Researcher: The target is a DUF6317 family protein from Streptacidiphilus: MGAGYQVVLHDLANAASTFTAQSAEVQSLQGILSPAPVETGDPTLDTVLRDLLISIGAIHDGIVKQLAAHGSALKTCHDNYSGSNADVARLFQTMMDAYT

The starting design is a 93-residue minibinder: NKEEEAKLSKEDIKELAEALSSLAAVLKAMQRAEAEEEEEGEDEEEIKKFLRRLMRRQIRRIERFVRRNPKSKISRLLQKILYIAKVLMALSQ

This is the structural model for those sequences.
Amino acid sequence: MGAGYQVVLHDLANAASTFTAQSAEVQSLQGILSPAPVETGDPTLDTVLRDLLISIGAIHDGIVKQLAAHGSALKTCHDNYSGSNADVARLFQTMMDAYT
Amino acid sequence: NKEEEAKLSKEDIKELAEALSSLAAVLKAMQRAEAEEEEEGEDEEEIKKFLRRLMRRQIRRIERFVRRNPKSKISRLLQKILYIAKVLMALSQ
Repeated sequence: MGAGYQVVLHDLANAASTFTAQSAEVQSLQGILSPAPVETGDPTLDTVLRDLLISIGAIHDGIVKQLAAHGSALKTCHDNYSGSNADVARLFQTMMDAYT
Repeated sequence: NKEEEAKLSKEDIKELAEALSSLAAVLKAMQRAEAEEEEEGEDEEEIKKFLRRLMRRQIRRIERFVRRNPKSKISRLLQKILYIAKVLMALSQ
């Protein structure tokens, strides 16, 4: 195993971990998005707040899924890289190009 | 006093409702821009930059309401909403 192989492996693992940690951090905000129903005394304001929370929730869920998918893809790349020397450079280059 | 969350001015309620509606519209536009993107073009980056600027404007309007009404239970909810909106804005750059 060459030094370049270990650097690529380390970079893939670090990238996968970063995306997974960000996904978990964003997911931890879910409790804030699901407060008890809001009653402000103004029906118009209540409607707008509920609408906004629904919109924020949809975007939040999308971002959590996107970050997790990126982390999972990089982990798959890392595992394939560690298990096969024949395709190592191609796999790494493809993933790095996707992030630029 | 048991009415600490009591009456908000009609002007503050109107301004807040407008800011919240605008923020929801901006978030929806950002979500649509992300879903329709098939290429990383110059136009796409300008659209995202514009939407982030609009989002910051609505955030500031909501922050103004919170400062004017610090004891309202609505303000505590809004602080949570502002936090999440800022996180989502940072992640969508």

How does it sit?

Modeller: Its second and fourth helices lie against a largely helical, hydrophobic surface. From helix 2, Leu20, Leu23 and Ala24 gather around target Leu52, flanked by binder Leu16 and Leu27. From helix 4, Ile81, Ile84, Leu88 and Leu91 follow target Leu53, Ile56, Ile59 and Ile63. All structures and binding effects here are computed, with none tested by experiment.

Researcher: Binder Glu39 sits in a loop, without lasting target contact. Could Glu39→Asn boost binding?

Modeller: No, predicted binding stays level, so Glu39 remains. Asparagine makes no lasting contact either, which probably explains why losing the charge matters little.

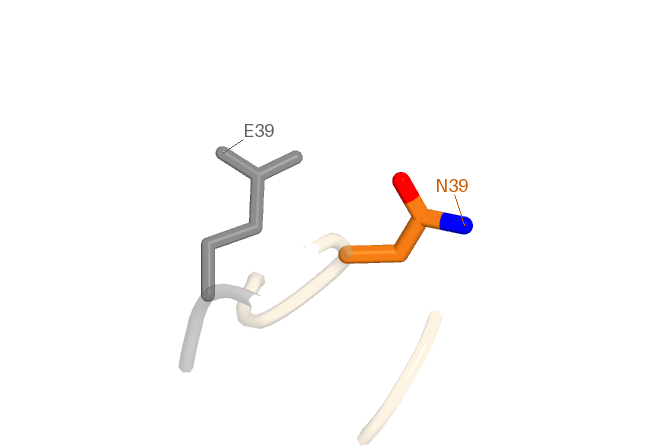
Glu39→Asn, old side chain gray and new orange, with no target residues (blue elsewhere) near enough to draw. Here and below, any dashes link polar atoms that lie close in one sampled model; the text counts only contacts that most of the models share.

Researcher: Binder Leu16, Leu23 and Lys80 rest on target Leu45, Leu52 and Ile32, respectively. Do Leu16→Trp, Leu23→Trp and Lys80→Ile improve recognition?

Modeller: No, predicted recognition worsens. The mutant has no reliable placement, so its contacts are unknown. Two bulky indole rings may crowd helix 2's contact face, but no swap is isolated.

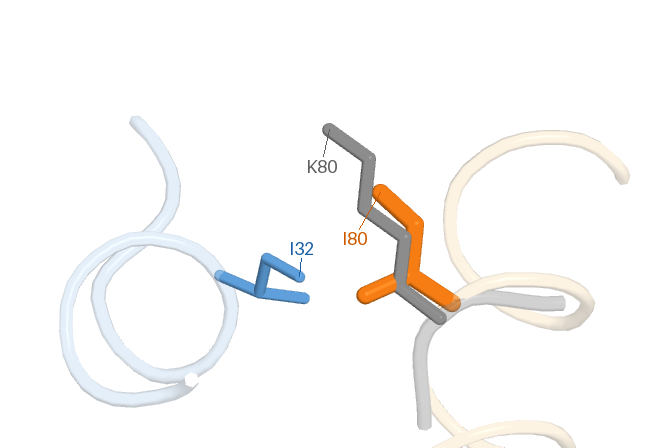
Lys80→Ile beside target Ile32.

Researcher: In helix 2, Ile13 meets target Asp42, Leu27 meets Ile56 and Ile59, and Gln31 meets Ile59. Do Ile13→Leu, Leu27→Lys and Gln31→Ile reduce affinity?

Modeller: Yes, predicted affinity falls, and the binding geometry is uncertain. Burying lysine's charge against isoleucines is a plausible cost, though the other swaps may contribute.

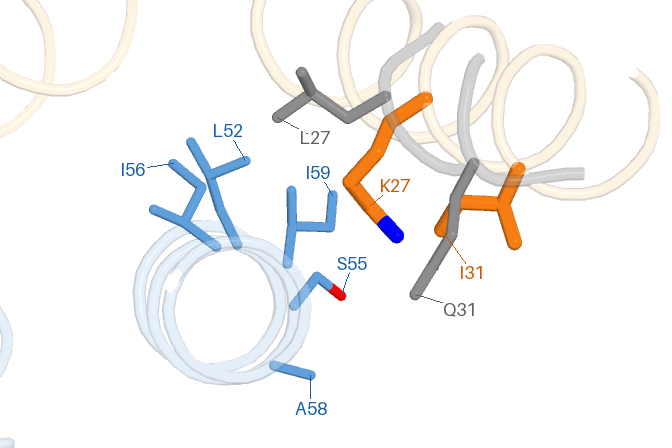
Leu27→Lys and Gln31→Ile with target Ile56, Ala58 and Ile59.

Researcher: Binder Leu20 nestles among target Val48, Leu49 and Leu52. Could Leu20→Trp strengthen binding?

Modeller: No, it is expected to weaken it. No dependable arrangement emerges. Tryptophan is hydrophobic too, so I suspect it is too large for the space leucine fills.

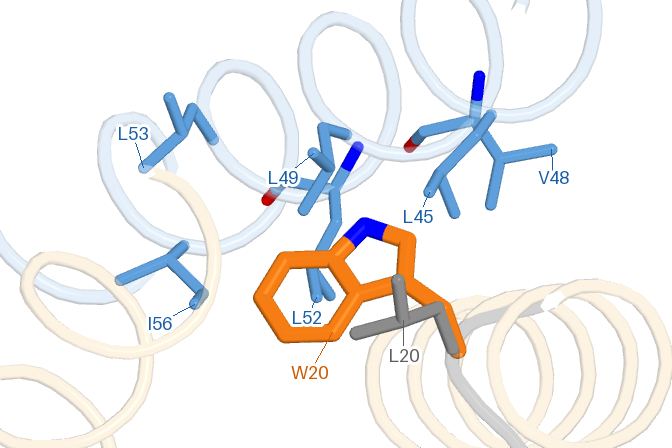
Leu20→Trp overlaid on the earlier pose, among target Val48, Leu49 and Leu52.

Researcher: Lys28, on binder helix 2, has no consistent target partner. Does Lys28→Arg improve recognition?

Modeller: Yes, predicted recognition improves, and this mutant becomes the working design, the base for further swaps. Arg28 forms a salt bridge with target Asp51. Both side chains are positive, so arginine's longer reach and broad hydrogen-bonding tip probably make the difference.

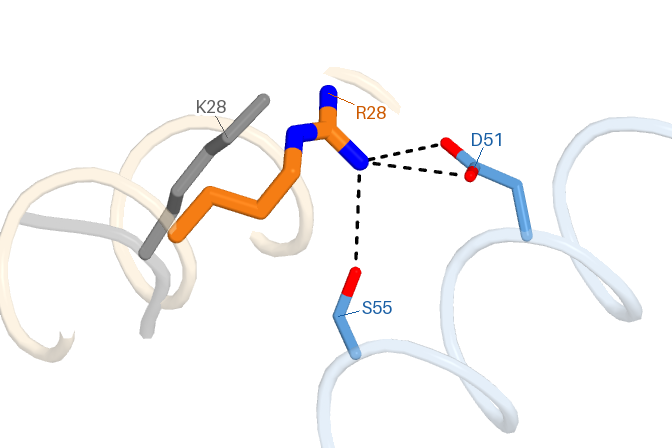
Lys28→Arg with target Asp51 and Ser55.

Researcher: Binder Leu27 lies against target Ile56 and Ile59, Leu77 grazes Val38 and Leu49, and Lys80 meets Ile32. Do Leu27→Gln, Leu77→Tyr and Lys80→Glu lower affinity?

Modeller: Yes, computed affinity drops below the working design's, with no trustworthy contacts to read. Each swap brings new polar or acidic groups toward hydrocarbon side chains, which may be costly, but their effects can't be separated.

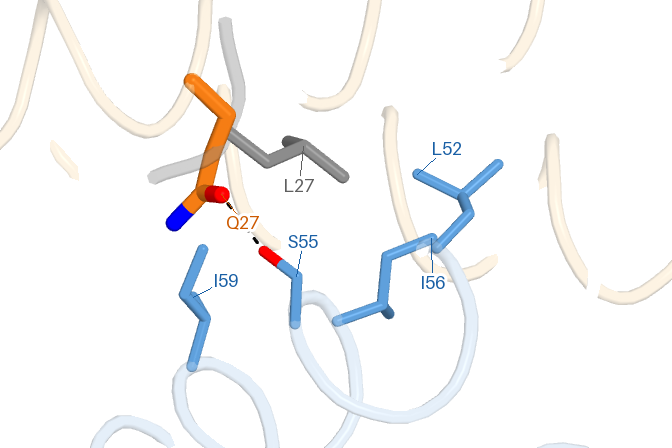
Leu27→Gln with target Leu52, Ser55, Ile56 and Ile59.

Researcher: Ser92, at the end of binder helix 4, just brushes target Ile63. Could Ser92→Gly boost binding?

Modeller: No, modelled binding is about the same, and Ser92 stays. Glycine has no persistent contact, suggesting that serine's light touch contributes little.

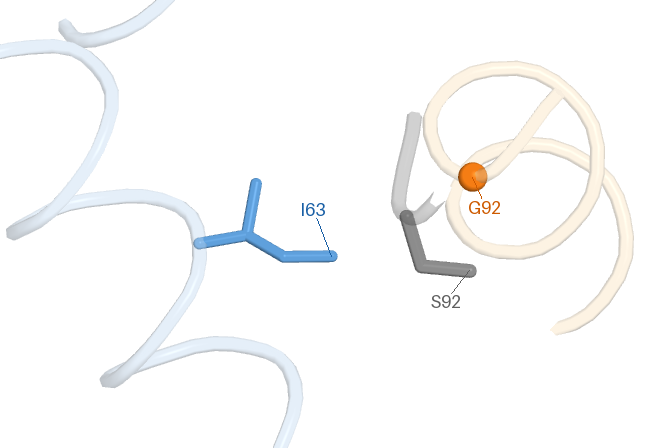
Ser92→Gly near target Ile63.

Researcher: Back at binder Leu20, against target Val48, Leu49 and Leu52, does Leu20→Tyr confer better recognition?

Modeller: No, predicted recognition is far worse, and the binder can't be placed with confidence. Like tryptophan, tyrosine probably fits poorly where a compact, branched side chain sits. Burying its hydroxyl without a partner could add to the penalty.

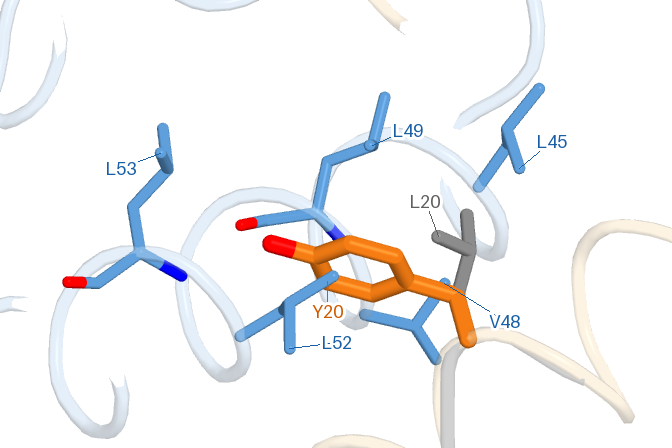
Leu20→Tyr overlaid on the earlier pose, among target Val48, Leu49 and Leu52.

Researcher: Binder Gln31 skims target Ala58 and Ile59, while Ile81 sits on Leu53 and Tyr83 on Leu29. Do Gln31→Ile, Ile81→Phe and Tyr83→Asn reduce affinity?

Modeller: Yes, predicted affinity falls sharply. The interface is unresolved. Phenylalanine might crowd target Leu53, and small, polar asparagine might leave Leu29 uncovered, but I can't assign the loss to one swap.

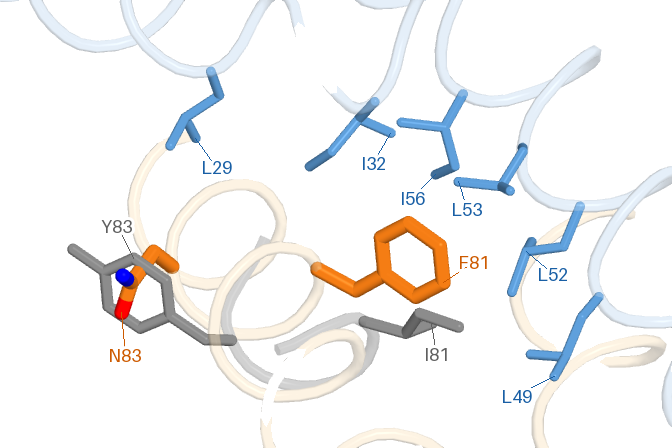
Ile81→Phe and Tyr83→Asn with target Leu29, Leu52, Leu53 and Ile56.

Researcher: Binder Leu16 leans on target Leu45. Could Leu16→Thr tighten binding?

Modeller: No, binding is predicted to weaken, and the pose is doubtful. Threonine is shorter, more polar and less suited to helices, so it may fail to cover Leu45.

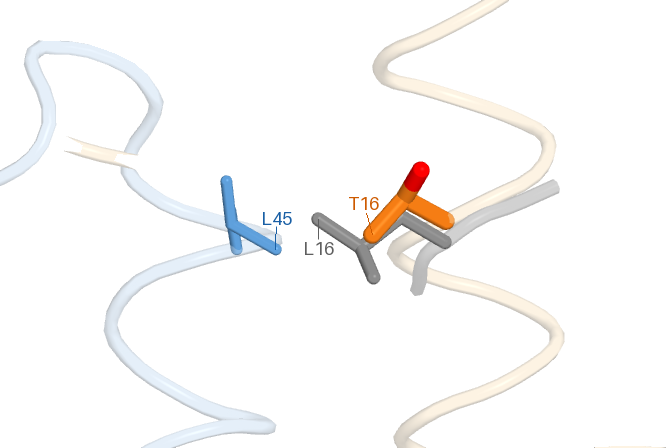
Leu16→Thr beside target Leu45.

Researcher: Binder Ala17 lightly touches target Leu45 and Val48, Leu27 covers Ile56 and Ile59, and Tyr83 covers Leu29. Do Ala17→Ile, Leu27→Tyr and Tyr83→Gln improve recognition?

Modeller: No, modelled recognition worsens, with no clear docking arrangement. Replacing Leu27 again accompanies a loss, which would fit a preference for aliphatic packing there, but always alongside other swaps. Losing the ring at 83 could also matter.

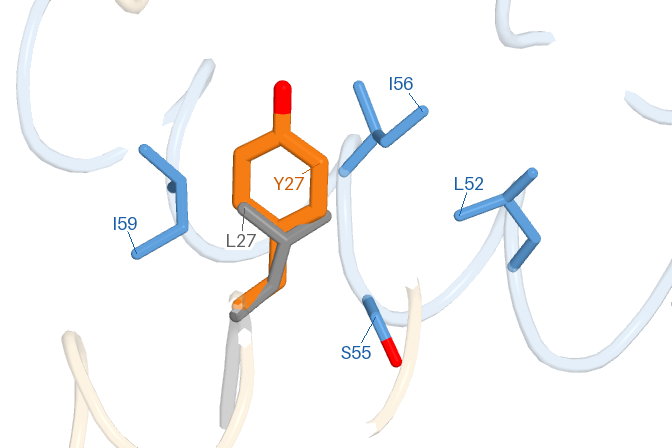
Leu27→Tyr with target Leu52, Ser55, Ile56 and Ile59.

Researcher: Binder Gln31 makes only glancing contact with target Ala58 and Ile59. Does Gln31→Ile alone reduce affinity?

Modeller: Yes, expected affinity declines. The placement is uncertain, and those faint contacts don't explain the loss. Perhaps this edge of the interface suits a flexible, polar side chain better than a branched hydrophobic one.

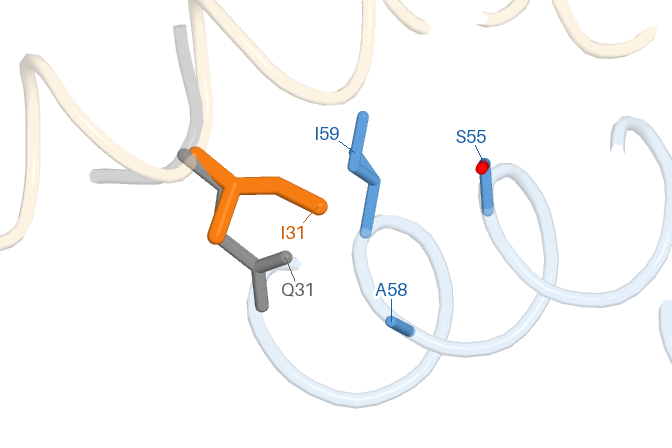
Gln31→Ile with target Ser55, Ala58 and Ile59.

Researcher: Binder Ser21 grazes target Val48, Ile84 meets Leu33, and Leu91 meets Val26 and Ile63. Could Ser21→Thr, Ile84→Arg and Leu91→Thr boost binding?

Modeller: No, predicted binding is much weaker, and no reliable complex emerges. Arginine may put charge into a hydrophobic patch while threonine at 91 shortens helix 4's reach, though neither is tested alone.

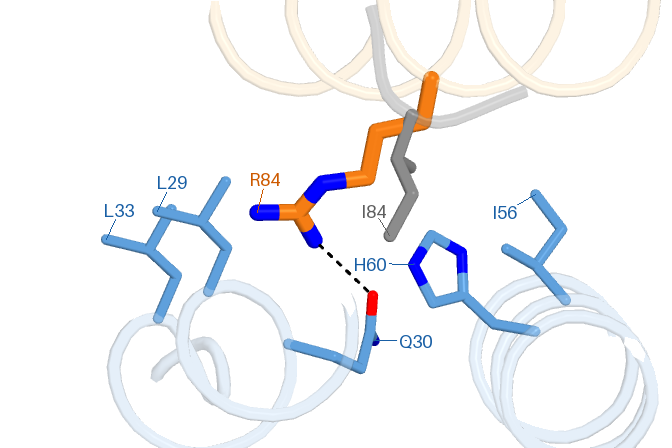
Ile84→Arg with target Leu29, Leu33, Ile56 and His60.

Researcher: Binder Leu16 rests on target Leu45, Ala17 brushes Leu45 and Val48, and Leu88 lies against Ile59, His60 and Ile63. Do Leu16→Tyr, Ala17→Arg and Leu88→Lys improve recognition?

Modeller: Yes, predicted recognition improves greatly, and all three join Arg28 in the working design. Tyr16 keeps the contact with target Leu45, Arg17 lies along Thr44 and Val48, and Lys88 along Ile59 and Ile63. Elsewhere, binder Gln31 gains a hydrogen bond to target Ala58's backbone, and Leu77 settles against target Ile32 and Leu53, while Ile84 loses target Leu33. Arginine and lysine can pack with their hydrocarbon stems while leaving their charges in water, which may suit these sites. This mutant alone can't apportion the credit.

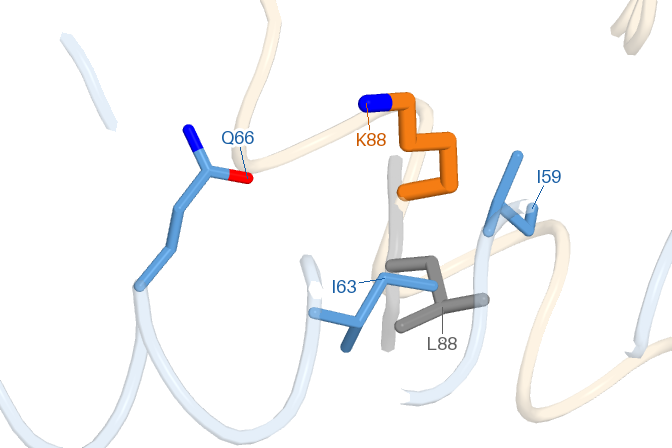
Leu88→Lys, with the old binder overlaid on the new pose, beside target Ile59, Ile63 and Gln66.

Researcher: Binder Ala24 sits against target Leu52, Leu78 skims Leu49, and Lys88 meets Ile59 and Ile63. Do Ala24→Leu, Leu78→Met and Lys88→Glu reduce affinity?

Modeller: Yes, computed affinity drops steeply, and the new contacts can't be established. Leucine may not fit where alanine lets the helices approach closely, and glutamate reverses the charge at 88 on a shorter stem. Any of the swaps could contribute.

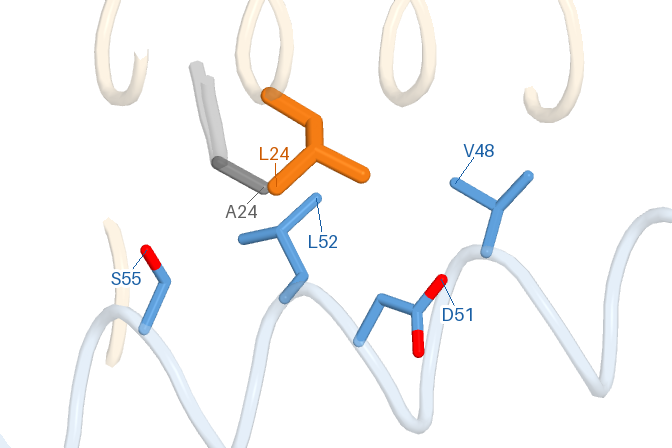
Ala24→Leu with target Val48, Asp51, Leu52 and Ser55.

Researcher: With binder Lys88 lying on target Ile59 and Ile63, could the reversal Lys88→Leu boost binding?

Modeller: No, predicted binding is far weaker, so Lys88 stays. The pose becomes uncertain. This isolates lysine as important, at least alongside Tyr16 and Arg17. Leucine touches both isoleucines in earlier designs, so the contacts alone don't explain it. A long stem ending in a positive charge may favor one seating of the helix.

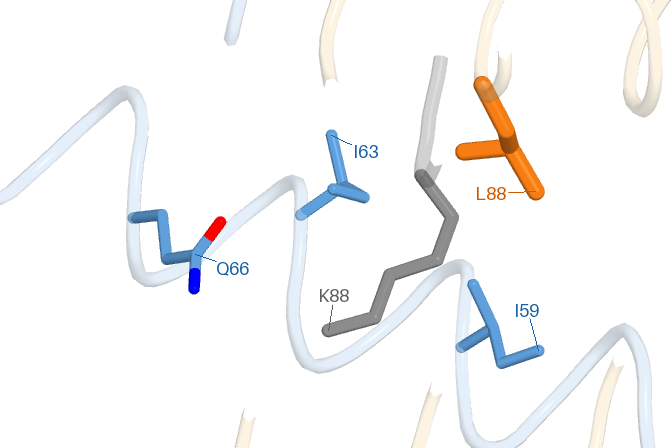
Lys88→Leu with target Ile59, Ile63 and Gln66.

Researcher: Binder Arg17 contacts target Thr44 and Val48, Lys80 contacts Leu29 and Ile32, and Ile84 contacts Leu29 and Ile56. Do Arg17→Tyr, Lys80→Gln and Ile84→Ala confer better recognition?

Modeller: No, modelled recognition is much worse, without a credible bound arrangement. Alanine could leave a gap between target Leu29 and Ile56, and the other swaps remove long, positive side chains. Their shares are unknown.

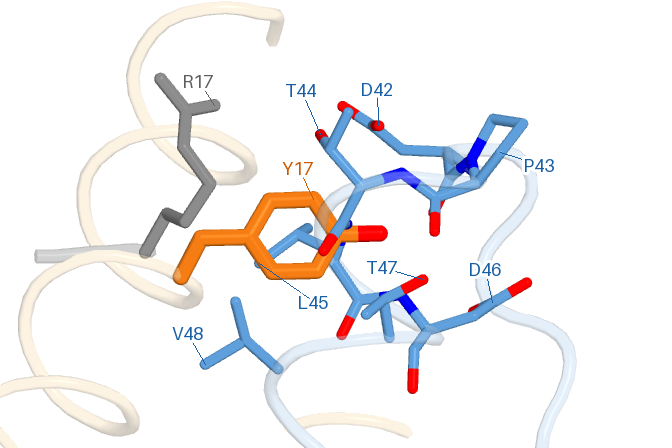
Arg17→Tyr overlaid on the earlier pose, near target Asp42, Thr44, Leu45 and Val48.

Researcher: Lys14, on binder helix 2, has no lasting target contact. Does Lys14→Ala reduce affinity?

Modeller: No, predicted affinity is essentially unchanged, and the working design keeps Lys14. Alanine doesn't engage the target either, probably because this position lies outside the interface. A hydrogen bond appears between binder Ala24's backbone and target Ser55, without evident benefit.

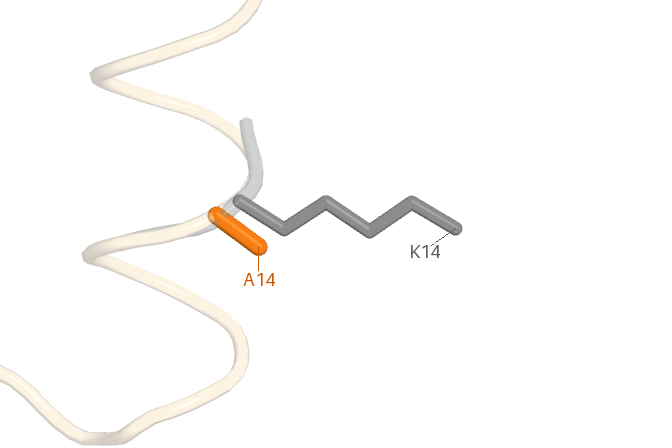
Lys14→Ala, with no target residue close enough to draw.

Researcher: Which design is best overall?

Modeller: The one carrying Leu16→Tyr, Ala17→Arg, Lys28→Arg and Leu88→Lys: NKEEEAKLSKEDIKEYREALSSLAAVLRAMQRAEAEEEEEGEDEEEIKKFLRRLMRRQIRRIERFVRRNPKSKISRLLQKILYIAKVKMALSQ

It is predicted to bind far better than the start, with a confidently modelled interface.

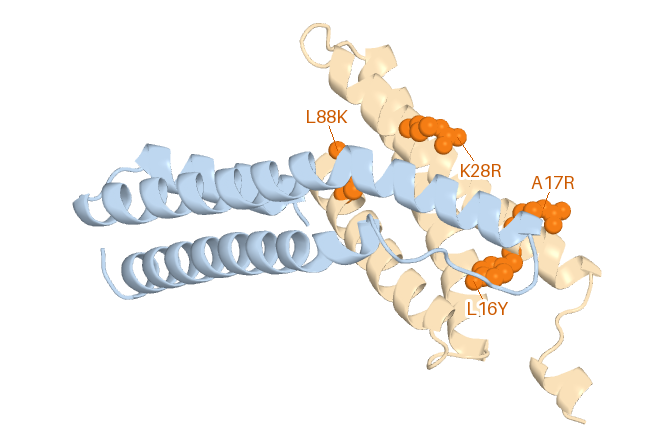
The final complex, target pale blue and binder pale orange, with side chains changed from the start as orange spheres.

Researcher: What does this target want from a binder?

Modeller: The predictions favor an aliphatic center. On helix 2, Leu20, Leu23, Ala24 and Leu27 cover the target around Leu52 and Ile56. On helix 4, Leu77, Ile81 and Ile84 cover target Leu29, Ile32, Leu53 and Ile56, while Val87 and Leu91 reach Ile63 and Leu67.

Around that center, they favor side chains that combine reach with a polar end. Binder Arg28 pairs with target Asp51 and hydrogen-bonds to Ser55, Gln31 bonds to Ala58's backbone, and Tyr83 bonds to Gln22 and Glu25. Lys88 is strongly preferred to leucine in this design, despite its hydrophobic neighbors. Tyr16 and Arg17 cover target Thr44, Leu45 and Val48, though their separate value is unknown.

They disfavor large aromatics at binder position 20, threonine at 16 and isoleucine at 31. Less certainly, because the swaps come in groups, they argue against enlarging Ala24, replacing Leu27, Lys80 or Tyr83, shrinking or charging Ile84, and making 88 acidic. The swaps at 14, 39 and 92, where there is little or no target contact, offer no predicted gain.